# Variants of an antibody Fv against L-fucose mutarotase

## The starting interface

The starting design is an antibody Fv modelled against L-fucose mutarotase from Histophilus somni, where it sits across a patch of loops and helices.

Target sequence: MLKGIHPAISPDLLKILAEMGHGDELVLSDAHFPAHQLHHKVVRADGISINSLLTGIAPLFEFDTYTEAPLIMMQAVEGDSLDPAVEQSYLQTIKSAVGNVPKLARMDRFAFYERAKQAYAVVITGETAKYGNIIIKKGVTPVK

Starting design: VH: QVQLQESGPGLVKPSQTLSLTCSFSGFSDTASSAIWGWIRQPSGKGLEWLAYILGTGSTSYNPSLKSRLTISKDTSKNQVSLKITSVTAADTAVYFCARVGLSALKYWGQGTLVTVSS VL: DIQMTQSTSSLSASVGDRVTITCRASQRINNYLAWYQQKPGKAVKLLIYYGDELLSGVPSRFSGSGSGTDYTLTISSLQQEDFATYFCQQELLLPATFGQGTKLEIK

Computed backbone of the complex, before any changes:
Amino acid sequence: MLKGIHPAISPDLLKILAEMGHGDELVLSDAHFPAHQLHHKVVRADGISINSLLTGIAPLFEFDTYTEAPLIMMQAVEGDSLDPAVEQSYLQTIKSAVGNVPKLARMDRFAFYERAKQAYAVVITGETAKYGNIIIKKGVTPVK
Amino acid sequence: QVQLQESGPGLVKPSQTLSLTCSFSGFSDTASSAIWGWIRQPSGKGLEWLAYILGTGSTSYNPSLKSRLTISKDTSKNQVSLKITSVTAADTAVYFCARVGLSALKYWGQGTLVTVSS
Amino acid sequence: DIQMTQSTSSLSASVGDRVTITCRASQRINNYLAWYQQKPGKAVKLLIYYGDELLSGVPSRFSGSGSGTDYTLTISSLQQEDFATYFCQQELLLPATFGQGTKLEIK
Repeated sequence: MLKGIHPAISPDLLKILAEMGHGDELVLSDAHFPAHQLHHKVVRADGISINSLLTGIAPLFEFDTYTEAPLIMMQAVEGDSLDPAVEQSYLQTIKSAVGNVPKLARMDRFAFYERAKQAYAVVITGETAKYGNIIIKKGVTPVK
Repeated sequence: QVQLQESGPGLVKPSQTLSLTCSFSGFSDTASSAIWGWIRQPSGKGLEWLAYILGTGSTSYNPSLKSRLTISKDTSKNQVSLKITSVTAADTAVYFCARVGLSALKYWGQGTLVTVSS
Repeated sequence: DIQMTQSTSSLSASVGDRVTITCRASQRINNYLAWYQQKPGKAVKLLIYYGDELLSGVPSRFSGSGSGTDYTLTISSLQQEDFATYFCQQELLLPATFGQGTKLEIK
């Protein structure tokens, strides 16, 4: 365990965060997400919530400003509804860490899956909230 | 009331391109973000999934026909289209357009018969 | 690709019978399974989604069950209008494949 690194961030996840380049995306998925069917690089964060991971990741992660939305979540299917608290909690966690709220977009489940296949990695978490999956896009980390 | 209506040529000669159009109406709010698809059924046979066009505009095709298929949408005209190049008698079928809802094919057109014959 | 198998191509039954139709996926599909009804000259109708959810307006004699790779459509008391062909389809991953169909005929 390293000073300044949140305990929720495993060594494997820390390596991935450091390896990601400008425009690379990371999926933080709920516990039911078909991560191993969709991607070859899966990091397990069993029992850890997405909010805990975001608390640790956001201070280390420069969100991309070159695209319309550096945050992506799933759109609810027709006939279902979103719990607004899920999105609000993720955005509040990021805001608390970086001082602003990055733009967020939503897409249907199949589109989300196609985006996830192209991500740098998928982190399967212990998140149980319905539609509690988020893709985050890395920008350019400023050098002092 | 959601409605889907296929239109097509009825008869197409071998080696030509089959073009189909689906006109949709009666839905309130999600047509541009919806997933639209085409399914076909040869006479006396099962249903064969052909293609989806996703809300993002990305496309997915049946691998056995992928090089011959093109799906597109024009939401300003409330239309989804399918093209199949280099048709043969094996492409004779009833063609359905559909819209995804509830993670299933919730809305179907009535189907249009296309016959490929000399 | 996920293969969907309906091992029975046709069934004969009488009005009032309880009928089961089965569907097997080549891999786990996490309840992303739909059942459709098709009658000659009629539009295809969705009956069941998510493996066991009844679409609004579909008679309660229809039910879905199963999990993982094995799914079943049940008609508890067969009616004259239920003689049709029934298809399963998976919607977990694209291509969204169908089973071959099971035709339900009058005995």

Numbering runs sequentially along each chain and follows no antibody scheme. Heavy-chain I35, Y52 and L54 and light-chain L94 gather around target F110. Light-chain Y32 lies against target R109, which hydrogen-bonds to the CDR-L3 backbone. Heavy-chain R99 and K106 form salt bridges with target E78, and light-chain L93 reaches target Q37.

All structures and effects here come from comparing predicted complexes, and none has been measured. Each candidate is compared with the parent sequence, meaning the best design up to that point.

## CDR-H2 and the charged contacts

The first candidate, heavy-chain L54→H/T56→L/S103→Q, is predicted to be neutral and is not retained. H54 keeps leucine's contact with target F110 and adds a hydrogen bond to D108, while L56 touches target M107 but no longer A111. Q103 reaches further than serine, hydrogen-bonding to target R109 and Y131. Losses elsewhere, including the salt bridge from heavy-chain R99, may offset these gains.

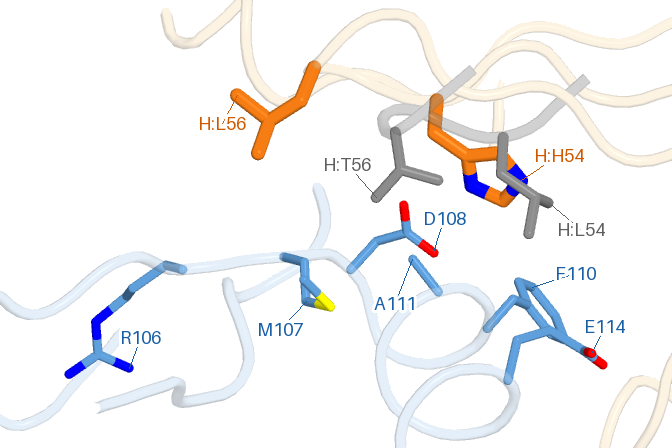
Heavy-chain L54→H/T56→L near target M107, D108 and F110, with old side chains in gray, new ones in orange and target residues in blue. Only one of the repeated predictions is pictured each time, with dashes for its possible hydrogen bonds; some don't hold up in repeat predictions, and the text doesn't count them.

Heavy-chain L54→D is predicted to be deleterious. Leucine rests against target F110 and A111, whereas the aspartate variant cannot be placed reliably. A plausible cause is that a carboxylate suits neither this nonpolar patch nor the nearby target D108.

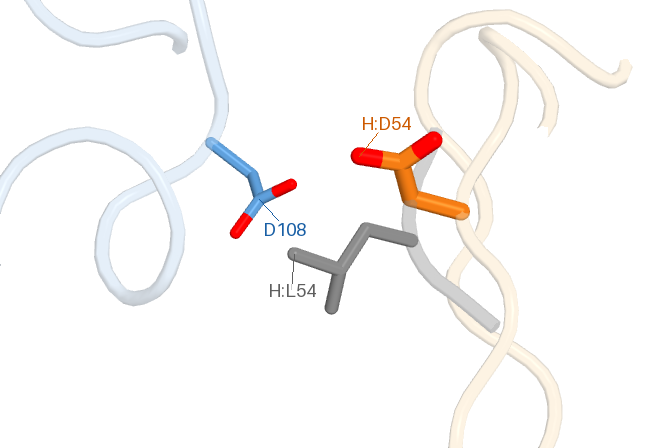
Heavy-chain L54→D near target D108, with the parent overlaid on the new pose.

Heavy-chain R99→N with light-chain Y32→N/E91→K is predicted to destabilize the complex severely. The original residues engage target E78 and R109, and the variant has no dependable pose. Removing a partner for E78, taking an aromatic ring away from R109 and putting a lysine near that arginine could each contribute.

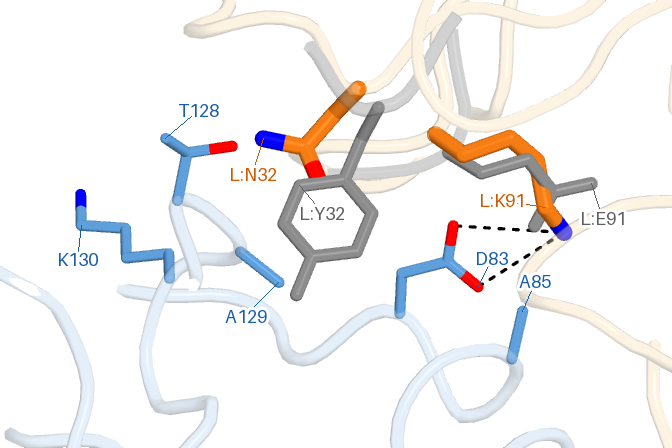
Light-chain Y32→N/E91→K with target D83, T128 and K130, the parent overlaid on the new pose.

The predicted effect of heavy-chain G55→H/L102→K/K106→Y is neutral, so the parent sequence stands. H55 trades a backbone hydrogen bond to target D108 for packing against M107 and D108. K102 adds hydrogen bonds to the backbone of target E78 and G79, but Y106 gives up the salt bridge to E78. The changes may simply cancel.

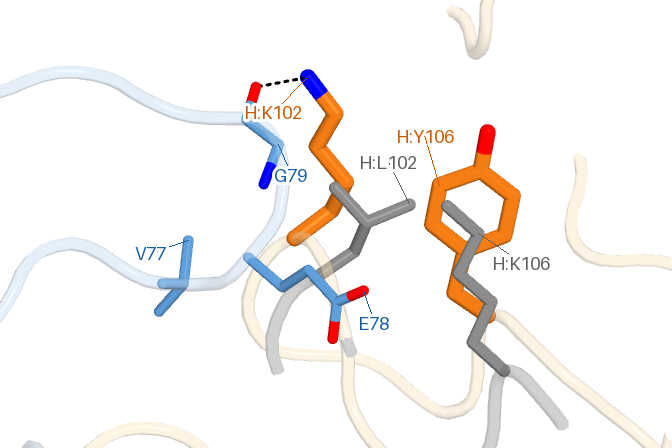
Heavy-chain L102→K/K106→Y beside target V77, E78 and G79.

## Around target R109 and Q75

Heavy-chain S103→D is predicted to be beneficial and enters the parent sequence. Serine only grazes target V77 and R109, whereas aspartate forms a salt bridge with R109. Charge pairing is the likely reason, consistent with the absence of a net gain in the earlier combination that placed an uncharged glutamine here.

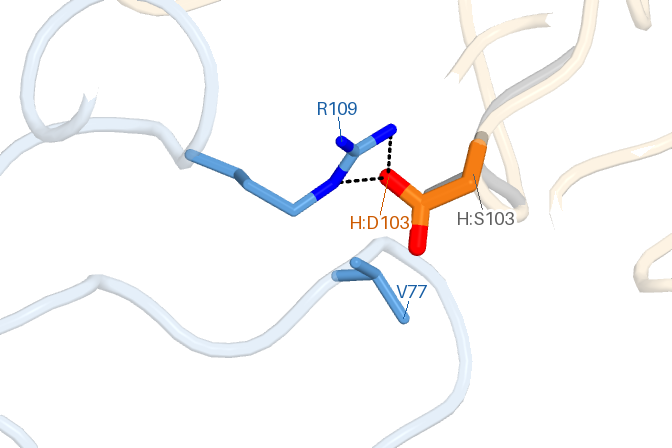
Heavy-chain S103→D with target V77 and R109.

For heavy-chain S33→N, the prediction is neutral, and the parent keeps its serine. The longer amide turns a marginal contact with target Q75 into a hydrogen bond. Meanwhile heavy-chain I35 and Y52 lose touch with target F110, which may consume the benefit.

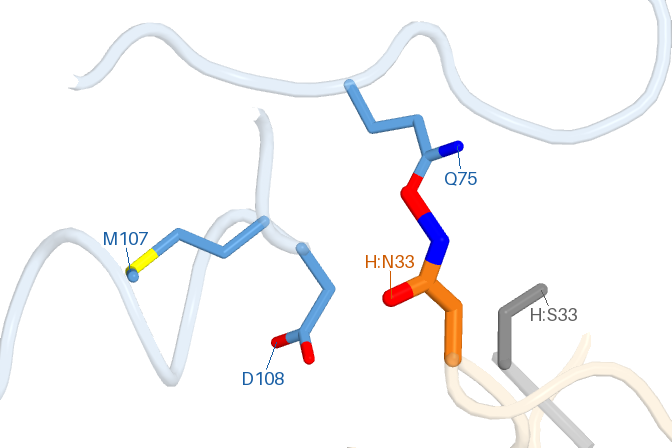
Heavy-chain S33→N near target Q75, M107 and D108.

Light-chain E91→T is predicted to stabilize the complex greatly and is carried forward. Both residues hydrogen-bond to target R109 through their backbone, so the direct contact does not explain the gain. Elsewhere, heavy-chain D103 meets target F110 as heavy-chain I35 leaves it, and heavy-chain Y107 releases target E78. Possibly, with D103 already paired to R109, another carboxylate nearby costs more in repulsion and desolvation than it returns.

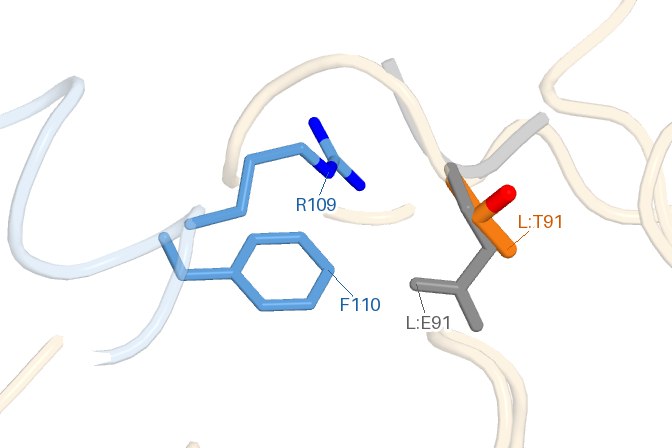
Light-chain E91→T beside target R109 and F110.

## The Y113 patch and the E78 loop

Light-chain L93→F is predicted to be deleterious and is set aside. In this parent, leucine touches target L38 and Y113, and the larger ring extends that contact to P34 and Q37. The cost may lie across the interface at target E78, where heavy-chain R99 replaces K106 as the salt-bridge partner and the like-charged heavy-chain D29 draws close.

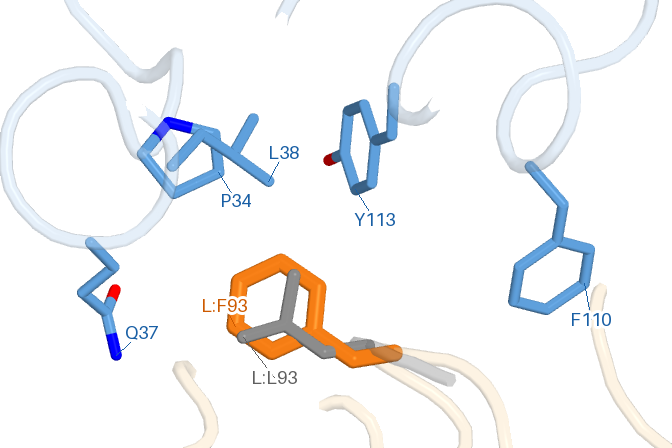
Light-chain L93→F among target P34, Q37, L38 and Y113.

Heavy-chain G101→V leaves predicted stability essentially unchanged, and the parent sequence stays. Valine supplies a side chain to lean on target E78, which glycine scarcely reaches. In possible compensation, heavy-chain L54 shifts from target F110 and A111 to D108.

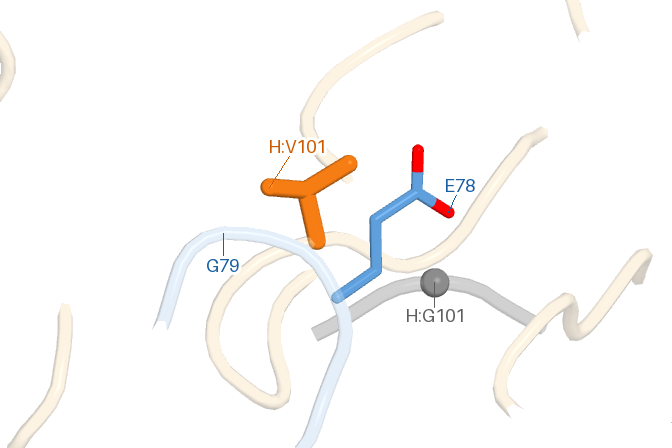
Heavy-chain G101→V next to target E78 and G79.

Light-chain Y50→W is predicted to be strongly deleterious. Tryptophan presses against target V77, which tyrosine only brushes, but light-chain L93 loses target L38 and heavy-chain D103 loses target F110. Heavy-chain D29 again approaches target E78. The bulkier ring may push the Fv into a less favorable seating.

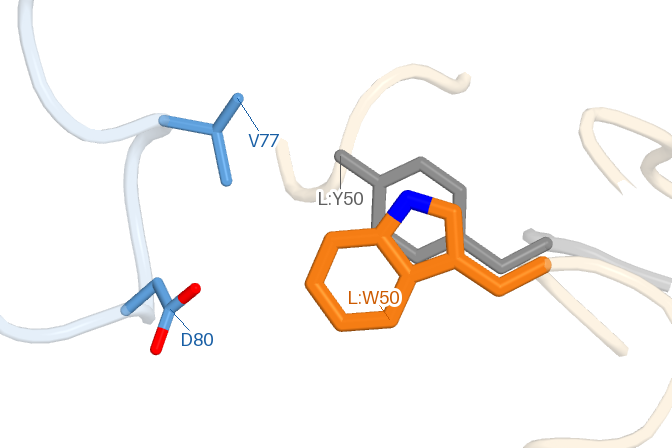
Light-chain Y50→W near target V77 and D80.

Heavy-chain S33→N/G101→V together with light-chain L93→F is predicted to be beneficial, and all three mutations join the parent sequence. Where serine had no stable contact, N33 lies against target Q75 and E78 and hydrogen-bonds to the A76 backbone. V101 meets target E78, and F93 spans target P34, Q37, L38 and Y113. Heavy-chain L102 also gains a main-chain hydrogen bond with target E78.

None of these mutations helps alone, although S33→N was assessed in an earlier parent. One reading is that a better-held E78 loop lets the phenylalanine fit without disturbing the heavy chain, but the credit belongs to the combination.

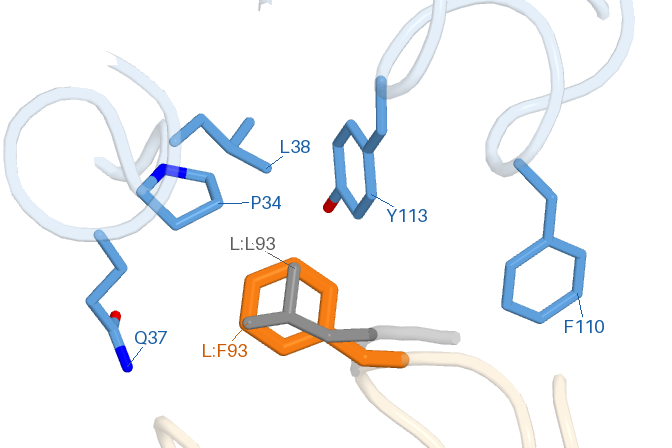
Light-chain L93→F, within the combined candidate, with target P34, Q37, L38 and Y113.

## The edges at Q37 and Q75 to D80

Heavy-chain L102→R with light-chain N30→I/Y32→F is predicted to be neutral and is not adopted. R102 keeps the main-chain bond to target E78 and forms a salt bridge with D80, but also nears the positive target K130. I30 exchanges a hydrogen bond to target Q37 for contact with P34, while F32 lies against target R109 as tyrosine does.

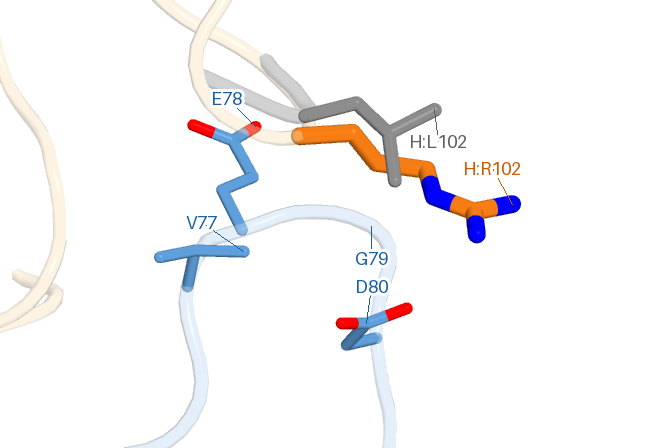
Heavy-chain L102→R along target V77, E78, G79 and D80.

Light-chain F93→Y is predicted to destabilize the complex. The ring retains target Q37, L38 and Y113 but loses P34, and light-chain R28 and N30 lose their hydrogen bonds to target Q37. Heavy-chain D29 also closes on target E78. The added hydroxyl appears to fit poorly in this largely nonpolar site.

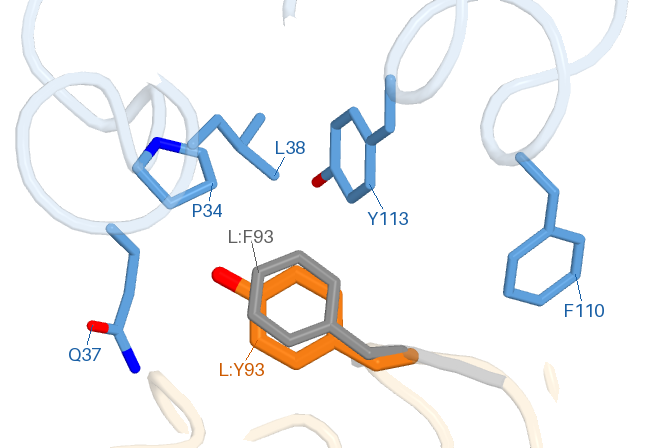
Light-chain F93→Y among target P34, Q37, L38 and Y113.

With heavy-chain L102→H, the predicted effect is neutral. Histidine gives up leucine's contact with target D80 but preserves the G79 contact and the bond to E78, which uses only backbone atoms and so need not depend on the side chain.

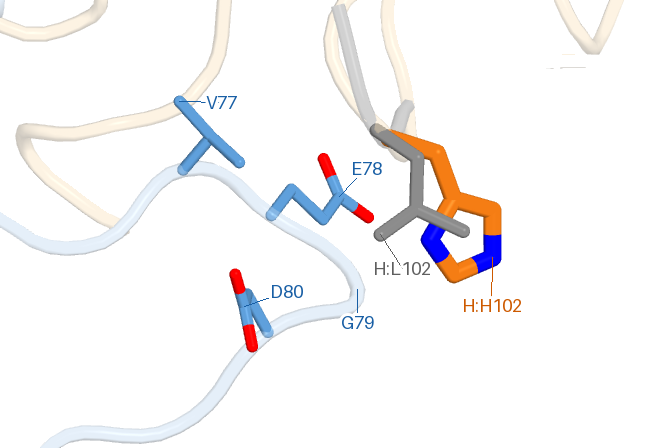
Heavy-chain L102→H beside target E78, G79 and D80.

Heavy-chain N33→F is predicted to be deleterious. Phenylalanine still touches target Q75, but it loses E78 and the hydrogen bond to the A76 backbone. CDR-H2 regains some contacts, apparently without making up the difference, which suggests that this site prefers a small polar group.

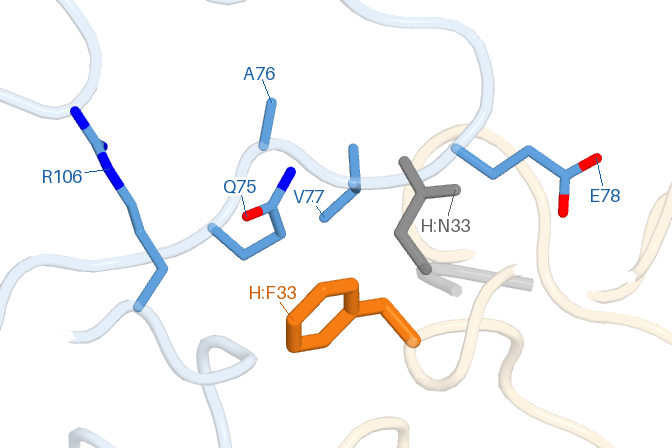
Heavy-chain N33→F near target Q75, A76 and E78.

Heavy-chain L102→Y is predicted to be neutral, and leucine remains. Like histidine, tyrosine holds the main-chain bond with target E78 and rests on G79 while losing D80, again suggesting that the backbone matters most here.

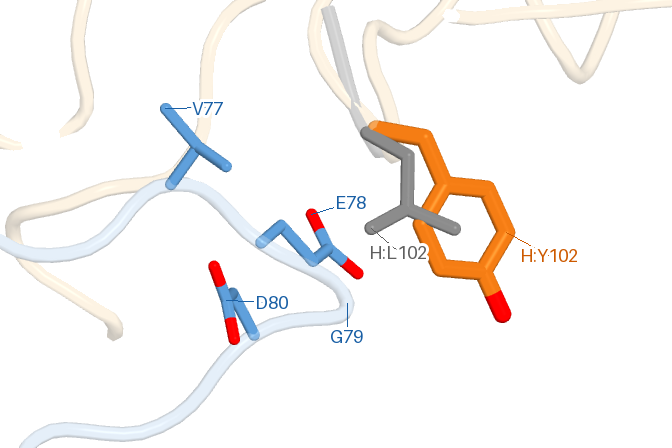
Heavy-chain L102→Y beside target E78, G79 and D80.

## The interface as a whole

The highest-ranked design carries heavy-chain S33→N/G101→V/S103→D and light-chain E91→T/L93→F, and is predicted to form a far more stable complex than the starting design.

Its sequence: VH: QVQLQESGPGLVKPSQTLSLTCSFSGFSDTASNAIWGWIRQPSGKGLEWLAYILGTGSTSYNPSLKSRLTISKDTSKNQVSLKITSVTAADTAVYFCARVVLDALKYWGQGTLVTVSS VL: DIQMTQSTSSLSASVGDRVTITCRASQRINNYLAWYQQKPGKAVKLLIYYGDELLSGVPSRFSGSGSGTDYTLTISSLQQEDFATYFCQQTLFLPATFGQGTKLEIK

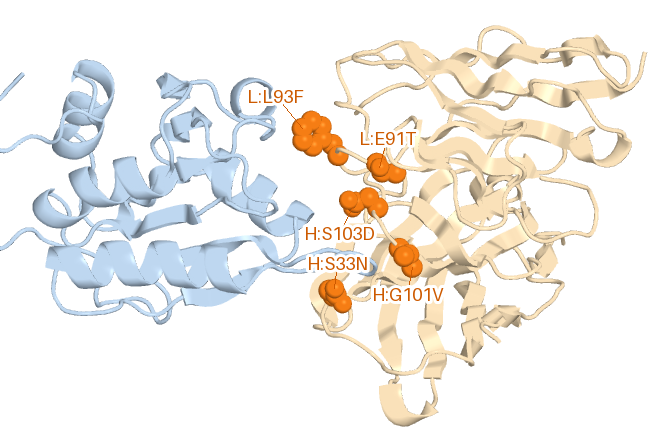
The whole final complex, with the target in pale blue, the binder in pale orange and side chains that differ from the start as orange spheres.

The predictions favor a binder that meets target R109 with an aspartate at heavy-chain 103, backbone hydrogen bonds from CDR-L3 and a small, uncharged threonine at light-chain 91. Target F110 keeps hydrophobic neighbors in heavy-chain Y52 and light-chain L94. Along target Q75 to D80, the favored arrangement has heavy-chain R99 paired with E78, a hydrogen-bonding asparagine at heavy-chain 33 and a compact valine at heavy-chain 101, while heavy-chain 102 accepts varied side chains. Phenylalanine at light-chain 93 suits the target patch between P34 and Y113, but is favored only alongside that asparagine and valine.

The predictions disfavor aspartate at heavy-chain 54, phenylalanine at heavy-chain 33, tryptophan at light-chain 50 and tyrosine at light-chain 93. They also caution against added bulk that brings heavy-chain D29 toward target E78, even when the local packing looks fuller.